Client: What surface does this minibinder cover on the target, a bacterial 5-hydroxyisourate hydrolase?

The target sequence is MSAITTHVLDTSRGCPASGVLVVLEVGDDGGYREVGRGTTDGDGRQKGLLPPGERPLQGRYRLTFHTGAYYAALGCESFYPTVSILFEIRDPAQHHHVPLLLSPHGYTTYRGS

The 68-residue starting binder is GSGVTIRIFENDGKILILLLFDKKAYDEEAFKKITERAKRLFEEKGLNAKILEFDEDDNHYQVLFIIQ

Here is the predicted structure of the unmutated complex.
């Protein structure tokens, strides 16, 4: 599986958010460069943002979720055109899971403490 | 502590309850058993709690409830 995964849950509908475009970028001196993209599956998961077996370098990464388009396809008004989450990889050997709890006018992301 | 952390979120008026079980204290069987007990407790309190997702990271088993 990819070293970076996400899981999008539509809390307003109480179900996984399927079909959300997710774009992964890596930070460098000139900004952010796209390194992968995909849509969430029927369980709201995206598992293929990086090639299988590829380990990311240490650095800053940005995940962008196209949540506005998701809600628009459902005929639902929402506030955010996209949601972007910046995070840092300090240990490339670890798996990095970045969940998004999504609703039309709010969102939450977290990491276990 | 007990090795269980409880986090409560509110998104657009929906109450979300995240339970995080420390893998040092709980195996997967214990996690699932205690999760079922927690669901029954919510129901006994009159809450309509649905399990939205089971998940895990390197350090925790996780369950997310949505209160409807």
């Amino acid at each position: 599986m990819s070293a970076i995964t996400t899981h999008v849950l539509d809390t307003s509908r109480g179900c996984p958010a399927s079909g959300v475009l997710v774009v992964l970028e890596v930070g460098d001196d000139g900004g952010y460069r796209e390194v992968g993209r995909g849509t969430t599956d029927g369980d709201g998961r995206q598992k293929g943002l990086l090639p299988p077996g590829e380990r990311p370098l240490q650095g800053r990464y940005r995940l962008t979720f196209h949540t506005g388009a998701y809600y628009a396809a459902l005929g639902c008004e929402s506030f955010y055109p996209t949601v972007s989450i910046l995070f840092e990889i300090r240990d490339p050997a670890q798996h990095h899971h970045v969940p998004l709890l999504l609703s039309p006018h709010g969102y939450t992301t977290y990491r276990g403490s | 502590g007990s090795g269980v952390t409880i986090r409560i979120f509110e998104n657009d008026g929906k109450i979300l309850i995240l339970l995080l079980f420390d893998k040092k204290a709980y195996d997967e069987e214990a996690f699932k058993k205690i999760t079922e007990r927690a669901k029954r407790l919510f129901e006994e309190k009159g809450l309509n709690a649905k399990i939205l997702e089971f998940d895990e990271d390197d350090n925790h088993y996780q369950v997310l409830f949505i209160i409807q």

Consultant: It covers several strands and their adjoining loops, mostly with its own strands. The target offers a hydrophobic patch at Leu9, Leu101 and Tyr110, along with polar groups at Arg45, His97 and Ser113. The structures are computational models, and the outcomes are predicted by scoring them, not measured. Each variant carries mutations in the binder and is compared with the parent, the best design so far.

Client: What happens with R7D/L18M/D55H/I66T?

Consultant: Arg7 hydrogen bonds to the backbone of target Arg111, and Asp55 pairs with target Arg45 and His97. Leu18 and Ile66 rest against target Tyr110 and Thr11, respectively. The variant is expected to be a weaker binder, so the parent stays. The model cannot place it reliably. Losing the Asp55 salt bridge is one plausible cause, but no mutation is isolated.

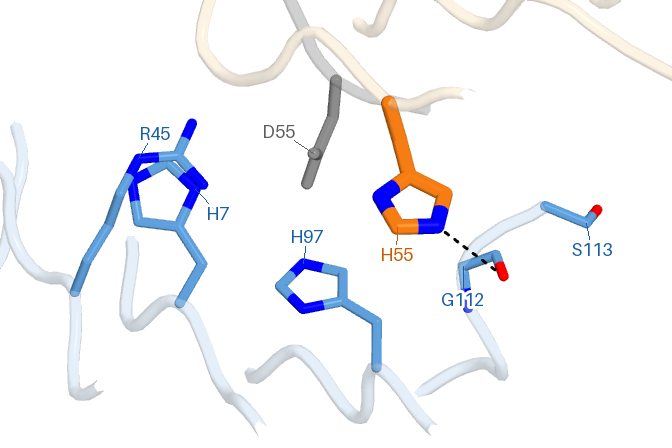
D55H near target His7, Arg45 and His97, with the old side chain gray, the new one orange and target residues blue. Here and below, any dashes link polar atoms that lie close in one sampled model; only those that persist from model to model count as bonds in the text.

Client: And L64M alone?

Consultant: Leu64, on the binder's fourth strand, lies against target Leu101. Computed binding goes up, and this becomes the parent. Met64 lightly brushes target Leu9, Leu101 and Tyr110, while binder Arg7 gains contact with that tyrosine and several hydrogen bonds rearrange. A longer, more flexible side chain may suit this broad hydrophobic patch.

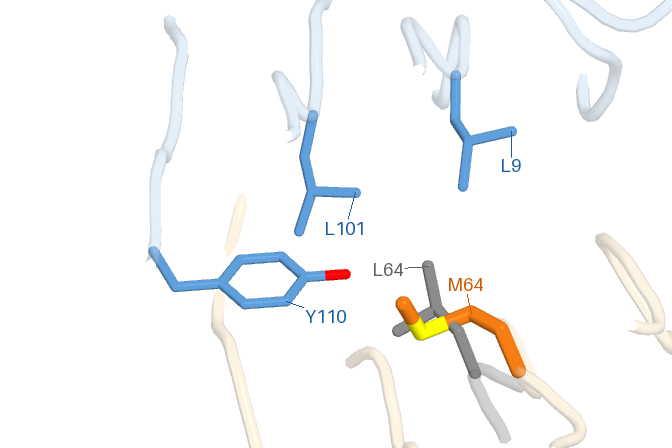
L64M beside target Leu9, Leu101 and Tyr110.

Client: How does F9L/N11K/K50W/Q62R fare?

Consultant: Phe9 covers target Leu101, Thr108 and Tyr110, and Asn11 meets target Thr11, Leu101 and Gly106. Lys50 has no lasting partner, while Gln62 hydrogen bonds to target Ser113. The variant scores far below the parent and has no trustworthy bound arrangement. Putting a charged lysine beside a leucine could be costly, as could losing the aromatic ring.

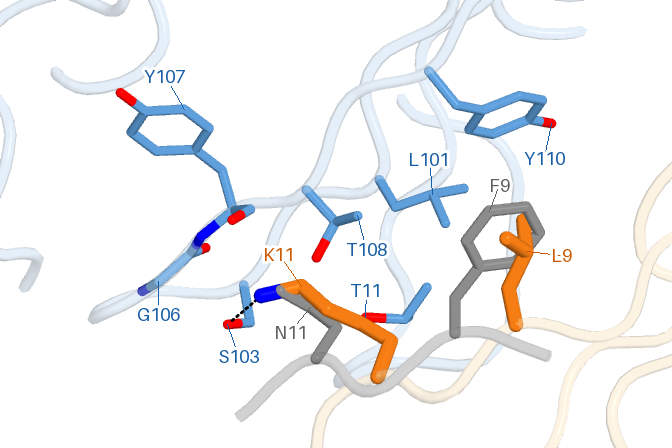
N11K and F9L near target Thr11, Leu101, Thr108 and Tyr110.

Client: What about S2P/E10I/F54Y/I66L?

Consultant: Ser2 makes no regular contact, Glu10 has a backbone hydrogen bond to target Thr108, Phe54 grazes target Arg45, and Ile66 meets target Thr11. Computed binding is about the same, and the parent stays. Ile10 keeps the backbone bond, which needs no particular side chain, while Leu66 skims target Thr11 and Gly14.

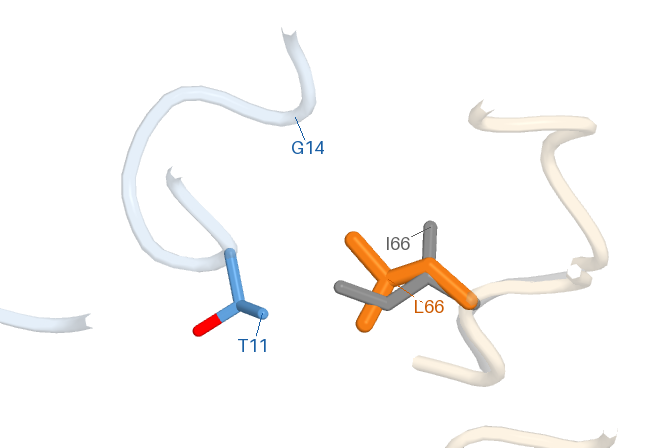
I66L beside target Thr11 and Gly14.

Client: What does L16Q/K50Q do?

Consultant: Leu16, on the second strand, sits against target Thr11, while Lys50 lacks a stable contact. The variant is less likely to bind, by the model, and is dropped. Its placement is uncertain, but polar glutamine may be a poor substitute for the nonpolar surface of Leu16.

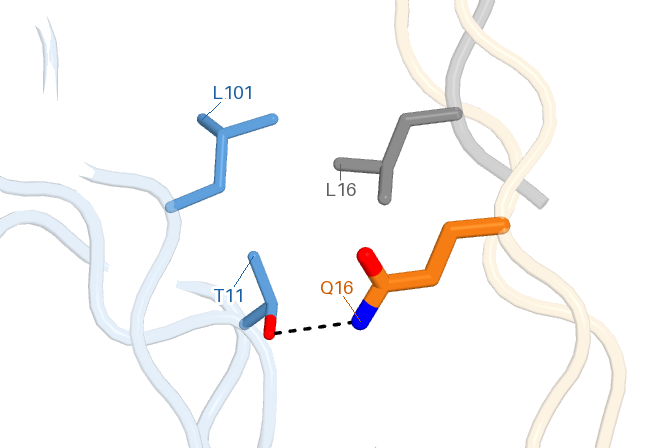
L16Q near target Thr11 and Leu101.

Client: And F9M/K14R/I66L?

Consultant: Phe9 lies over target Leu101, Thr108 and Tyr110, Lys14 just reaches target Thr11 and Ser12, and Ile66 touches that same threonine. The variant scores about level with the parent and is not adopted. Met9 retains target Leu101 and Tyr110, Arg14 sits closer to the lysine's partners, and Leu66 keeps the threonine contact. These swaps probably preserve the chemistry that matters.

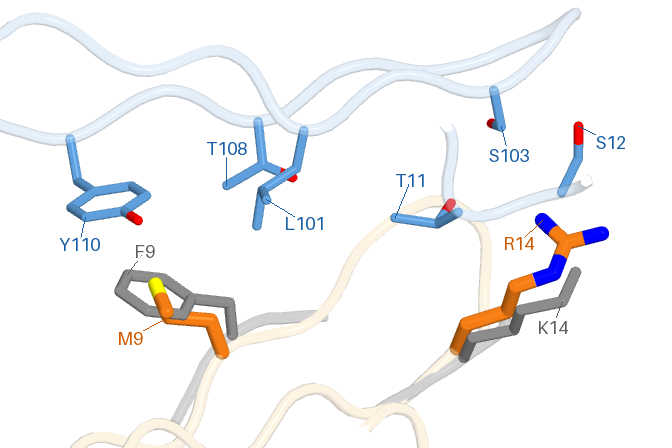
F9M and K14R with target Thr11, Ser12, Leu101 and Tyr110.

Client: What is the effect of Q62H by itself?

Consultant: Gln62, on the fourth strand, hydrogen bonds to target Ser113. The modelled interaction gets weaker, so glutamine stays. His62 only brushes the serine, which suggests that in this setting it gives up a hydrogen bond without finding another.

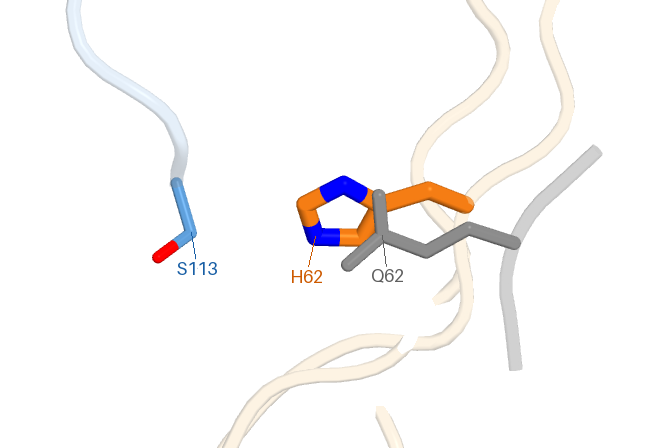
Q62H beside target Ser113.

Client: How about N11V/K14R?

Consultant: Asn11, on the first strand, hydrogen bonds to target Thr11 and the backbone of target Gly106, and touches target Leu101. Lys14 grazes target Thr11 and Ser12. This is expected to be a stronger binder, and both mutations carry forward. Val11 nestles against target Leu101 and Thr108, and binder Asp12 regains a hydrogen bond to the backbone of target His105. Arg14 makes only light contact. Valine favors strands and nonpolar neighbors, which may explain the gain, though its share is not isolated.

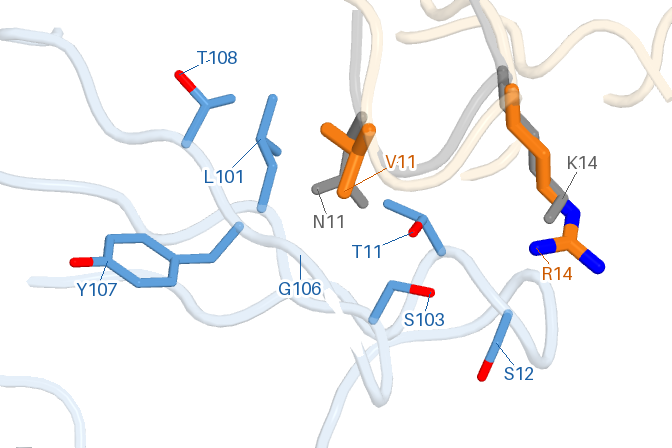
N11V and K14R with target Thr11, Ser12, Leu101 and Thr108.

Client: What follows from R7I/L16S?

Consultant: Arg7 leans on target Tyr110, and Leu16 on target Thr11. Computed binding goes down sharply, and the parent stands. No reliable complex emerges. Both variants with a polar residue at binder position 16 fare poorly, hinting at a need for hydrophobic bulk, but losing Arg7 could matter too.

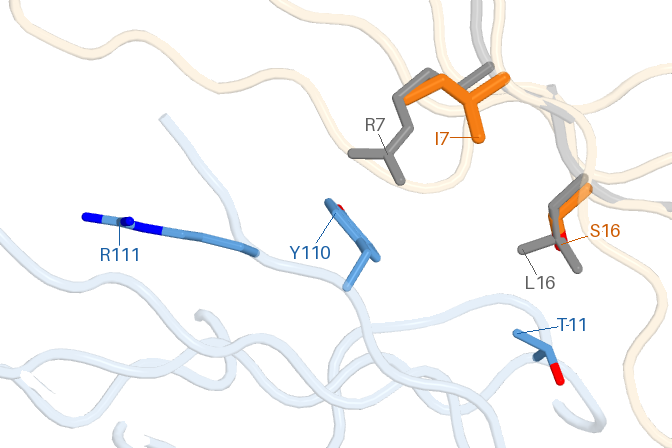
R7I and L16S near target Thr11, Tyr110 and Arg111.

Client: And Q62L?

Consultant: Gln62 still hydrogen bonds to target Ser113. The variant scores below the parent and is set aside. Leu62 finds no lasting contact, and since its side chain cannot hydrogen bond, the missing polar link is the likely cost.

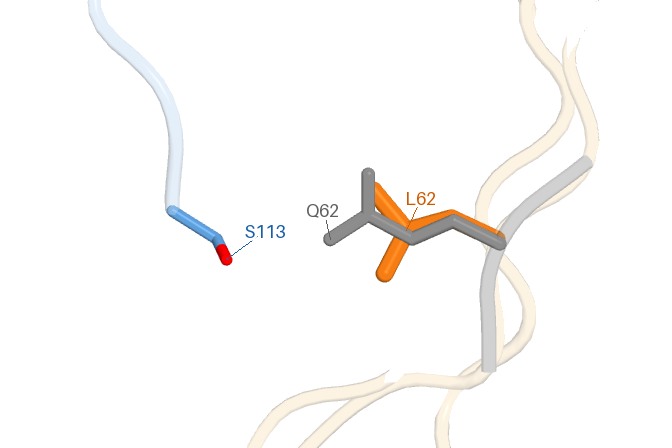
Q62L beside target Ser113.

Client: What does E53A/H60Q/Q62H give?

Consultant: Glu53, on the third strand, lies against target His7 and Leu9. His60 grazes target Ser113, to which Gln62 hydrogen bonds. The modelled interaction gets much stronger, making this the parent. Ala53 keeps target Leu9, Gln60 rests on target Ser113 and bonds to its backbone, and His62 hydrogen bonds to target Tyr110. Binder Asp55 also gains a bond to target His7.

Q62H alone scores below its parent, so context seems to matter. Perhaps Gln60 takes over the serine while His62 finds another partner, and the small alanine leaves room for Asp55. The credit belongs to the combination.

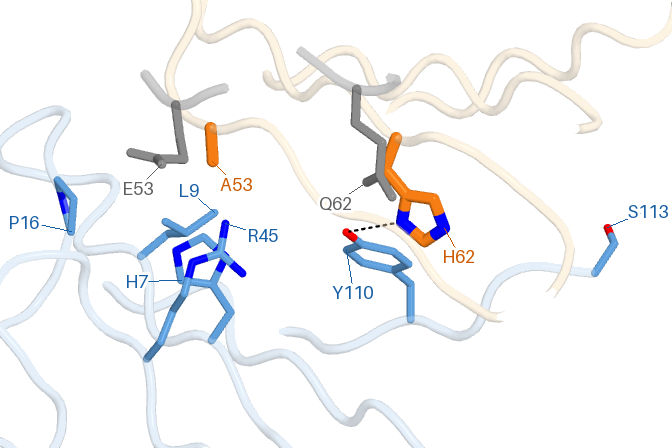
E53A and Q62H with target His7, Leu9, Tyr110 and Ser113.

Client: What about D12S/E56D?

Consultant: Asp12, in a binder loop, contacts target Ser103 and His105 and bonds to the latter's backbone. Glu56 just reaches target His97. The variant is less likely to bind, by the model, and is not kept. Ser12 hydrogen bonds to target Ser103 but loses the histidine, and Asp56 has no regular partner. Serine may hold this target loop less fully, although either mutation could be responsible.

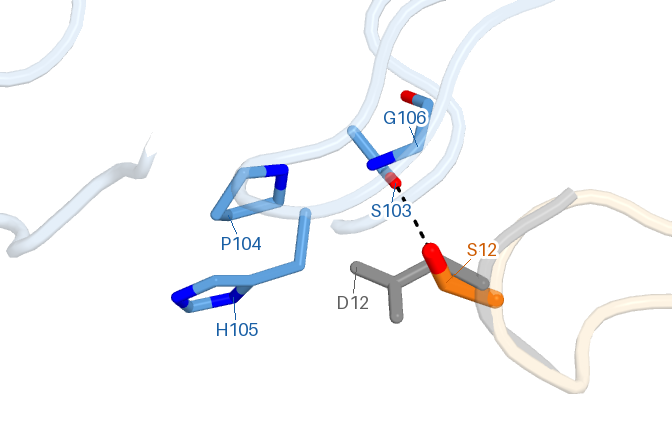
D12S beside target Ser103, Pro104, His105 and Gly106.

Client: How does F9M/T35S/F54Y/I66L compare?

Consultant: Phe9 covers target Leu101, Thr108 and Tyr110, while Thr35, in the helix, has no steady partner. Phe54 makes a backbone hydrogen bond to target Arg45, and Ile66 meets target Thr11. Computed binding goes up, and all four carry forward. Met9 keeps target Leu101 and Tyr110, Tyr54 keeps the backbone bond, and Leu66 makes light contact. Binder His62 now also presses against target Tyr110. These contacts do not clearly explain the gain, especially as three of the mutations appear in earlier neutral variants.

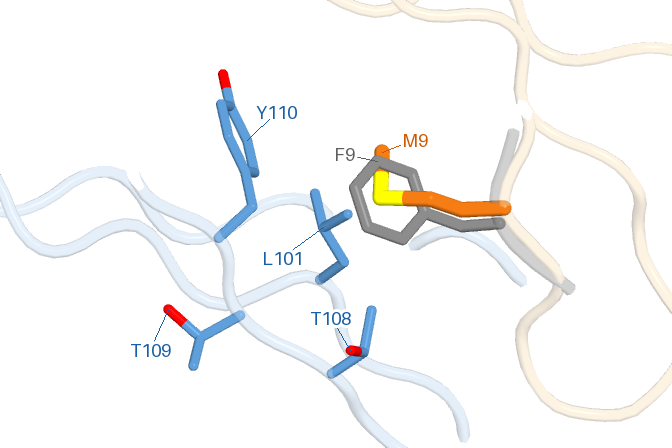
F9M beside target Leu101, Thr108 and Tyr110.

Client: And D58E?

Consultant: Asp58, in a loop, hydrogen bonds to the backbone of target His95. The modelled interaction is essentially unchanged, so aspartate stays. Glu58 keeps that bond and adds packing against target Gln94 and His95, suggesting that either acid fits.

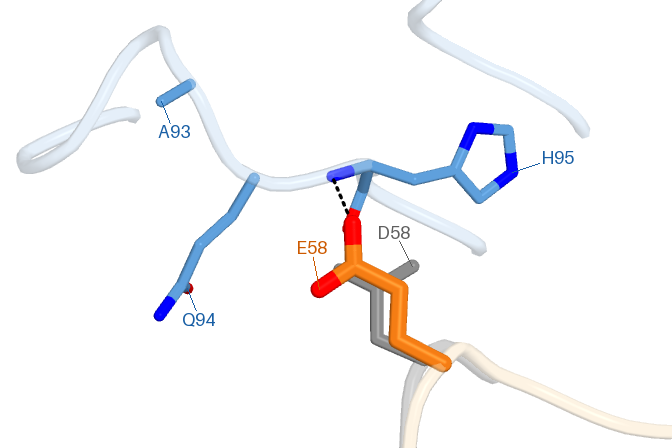
D58E near target Gln94 and His95.

Client: What happens with R14Q/D58N/H62A/L66N?

Consultant: Arg14 touches target Ser12, Asp58 bonds to target His95, His62 engages target Tyr110, and Leu66 skims target Thr11 and Gly14. This is expected to be a much weaker binder and is dropped. Ala62 hardly reaches the tyrosine, Asn58 loses its hydrogen bond, and Gln14 makes only glancing contact. A new bond from Asn66 to the backbone of target Thr11 apparently cannot compensate.

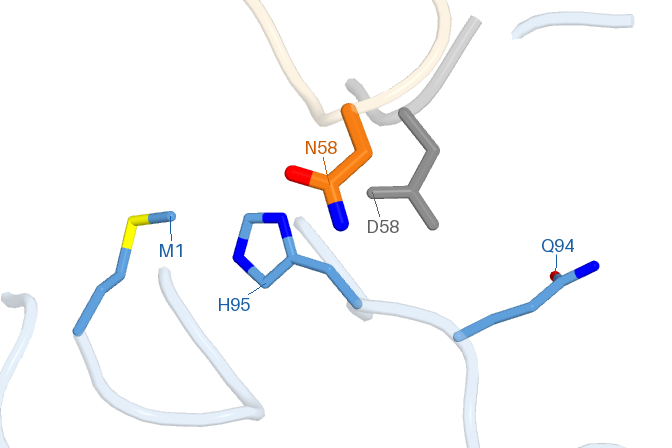
D58N near target Gln94 and His95.

Client: What about the reversal Y54F?

Consultant: Tyr54 bonds through its backbone to target Arg45. The variant scores about the same as the parent, which is retained. Phe54 makes the same bond, so the hydroxyl seems dispensable.

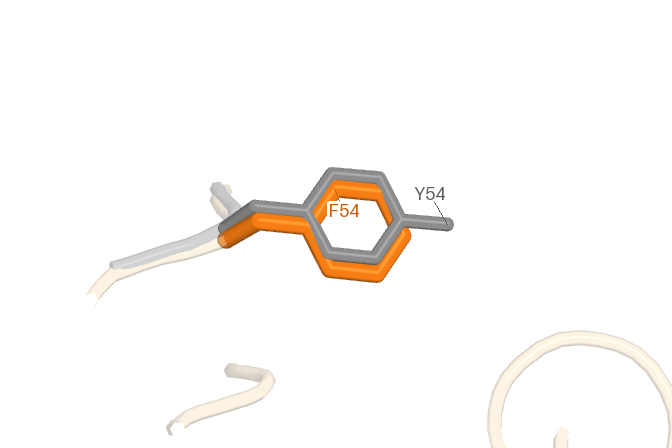
Y54F, with no target residue near enough to be drawn.

Client: And R7Q/L18F/D55E/Q60A?

Consultant: Arg7 and Gln60 bond to the backbones of target Arg111 and Ser113, respectively. Leu18 meets target Tyr110, and Asp55 engages target His7, Arg45 and His97. Computed binding goes down steeply, so the parent stays. Gln7 and Ala60 lose their partners, whereas Glu55 keeps its polar bonds. Phe18 still meets the tyrosine, but binder His62 lets go of it. A looser hold on the end of the target chain is a likely explanation.

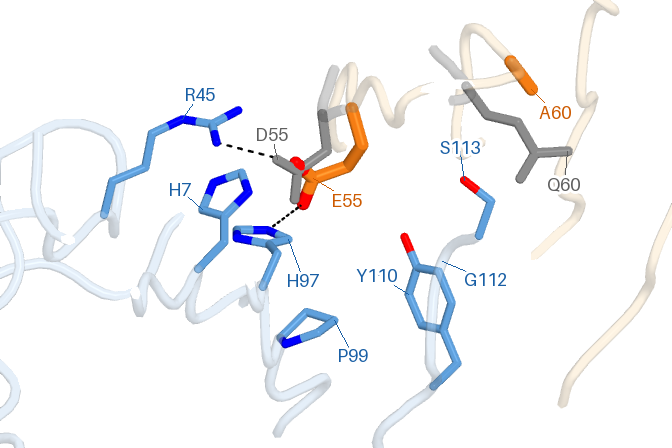
D55E and Q60A with target His7, Arg45, His97 and Ser113.

Client: What does L18F do alone?

Consultant: Leu18, on the second strand, rests against target Tyr110. The modelled interaction gets weaker, and leucine stays. Phe18 reaches target Leu101 as well as the tyrosine, so lost contact is not the explanation. The rigid ring may simply fit less comfortably.

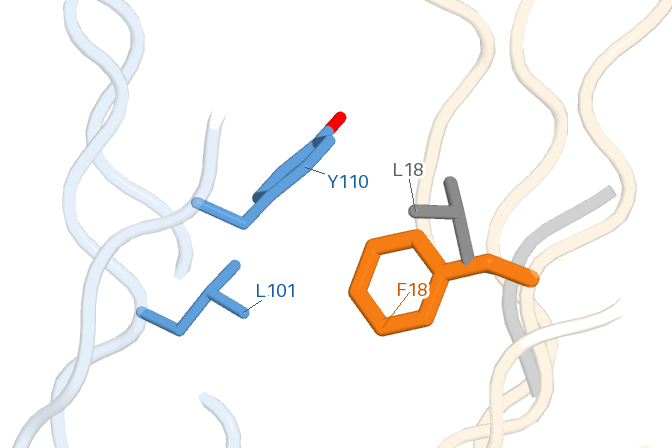
L18F beside target Leu101 and Tyr110.

Client: Which design comes out best overall?

Consultant: It is the parent established by F9M/T35S/F54Y/I66L, which also carries L64M, N11V/K14R and E53A/H60Q/Q62H. It is expected to be a much stronger binder than the start, and its interface is confidently predicted.

Its sequence is GSGVTIRIMEVDGRILILLLFDKKAYDEEAFKKISERAKRLFEEKGLNAKILAYDEDDNQYHVMFLIQ

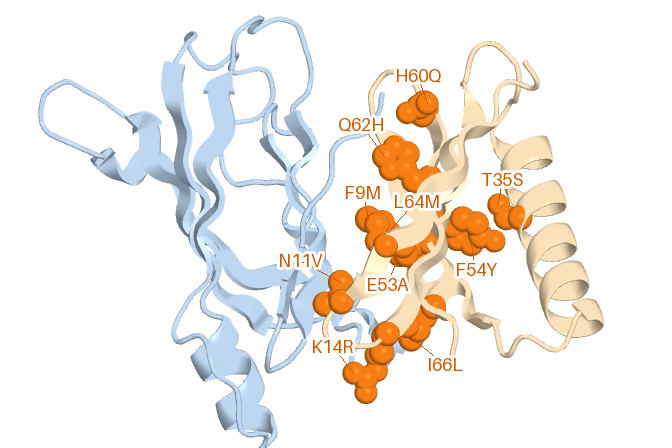
The final complex, with the target pale blue, the binder pale orange and side chains that differ from the start as orange spheres.

Client: So what does this target want from a binder?

Consultant: The predictions favor a nonpolar face over target Leu9, Leu101, Tyr110 and their neighbors. On the binder, that means methionine at 64, methionine or phenylalanine at 9, valine at 11, leucines at 16, 18 and 52, and a small alanine at 53.

They also favor well-matched polar groups: Asp55 for target His7, Arg45 and His97, Asp12 for the loop at target His105, an acid at 58 for target His95, and Arg7, Gln60 and His62 for the target's tail from Tyr110 to Ser113.

They disfavor phenylalanine at binder position 18 and a residue at 62 left without a hydrogen bond. Polar replacements for Leu16, lysine at 11 and removal of Arg7 also look risky, although those warnings, like many of the preferences, rest on mutations made together.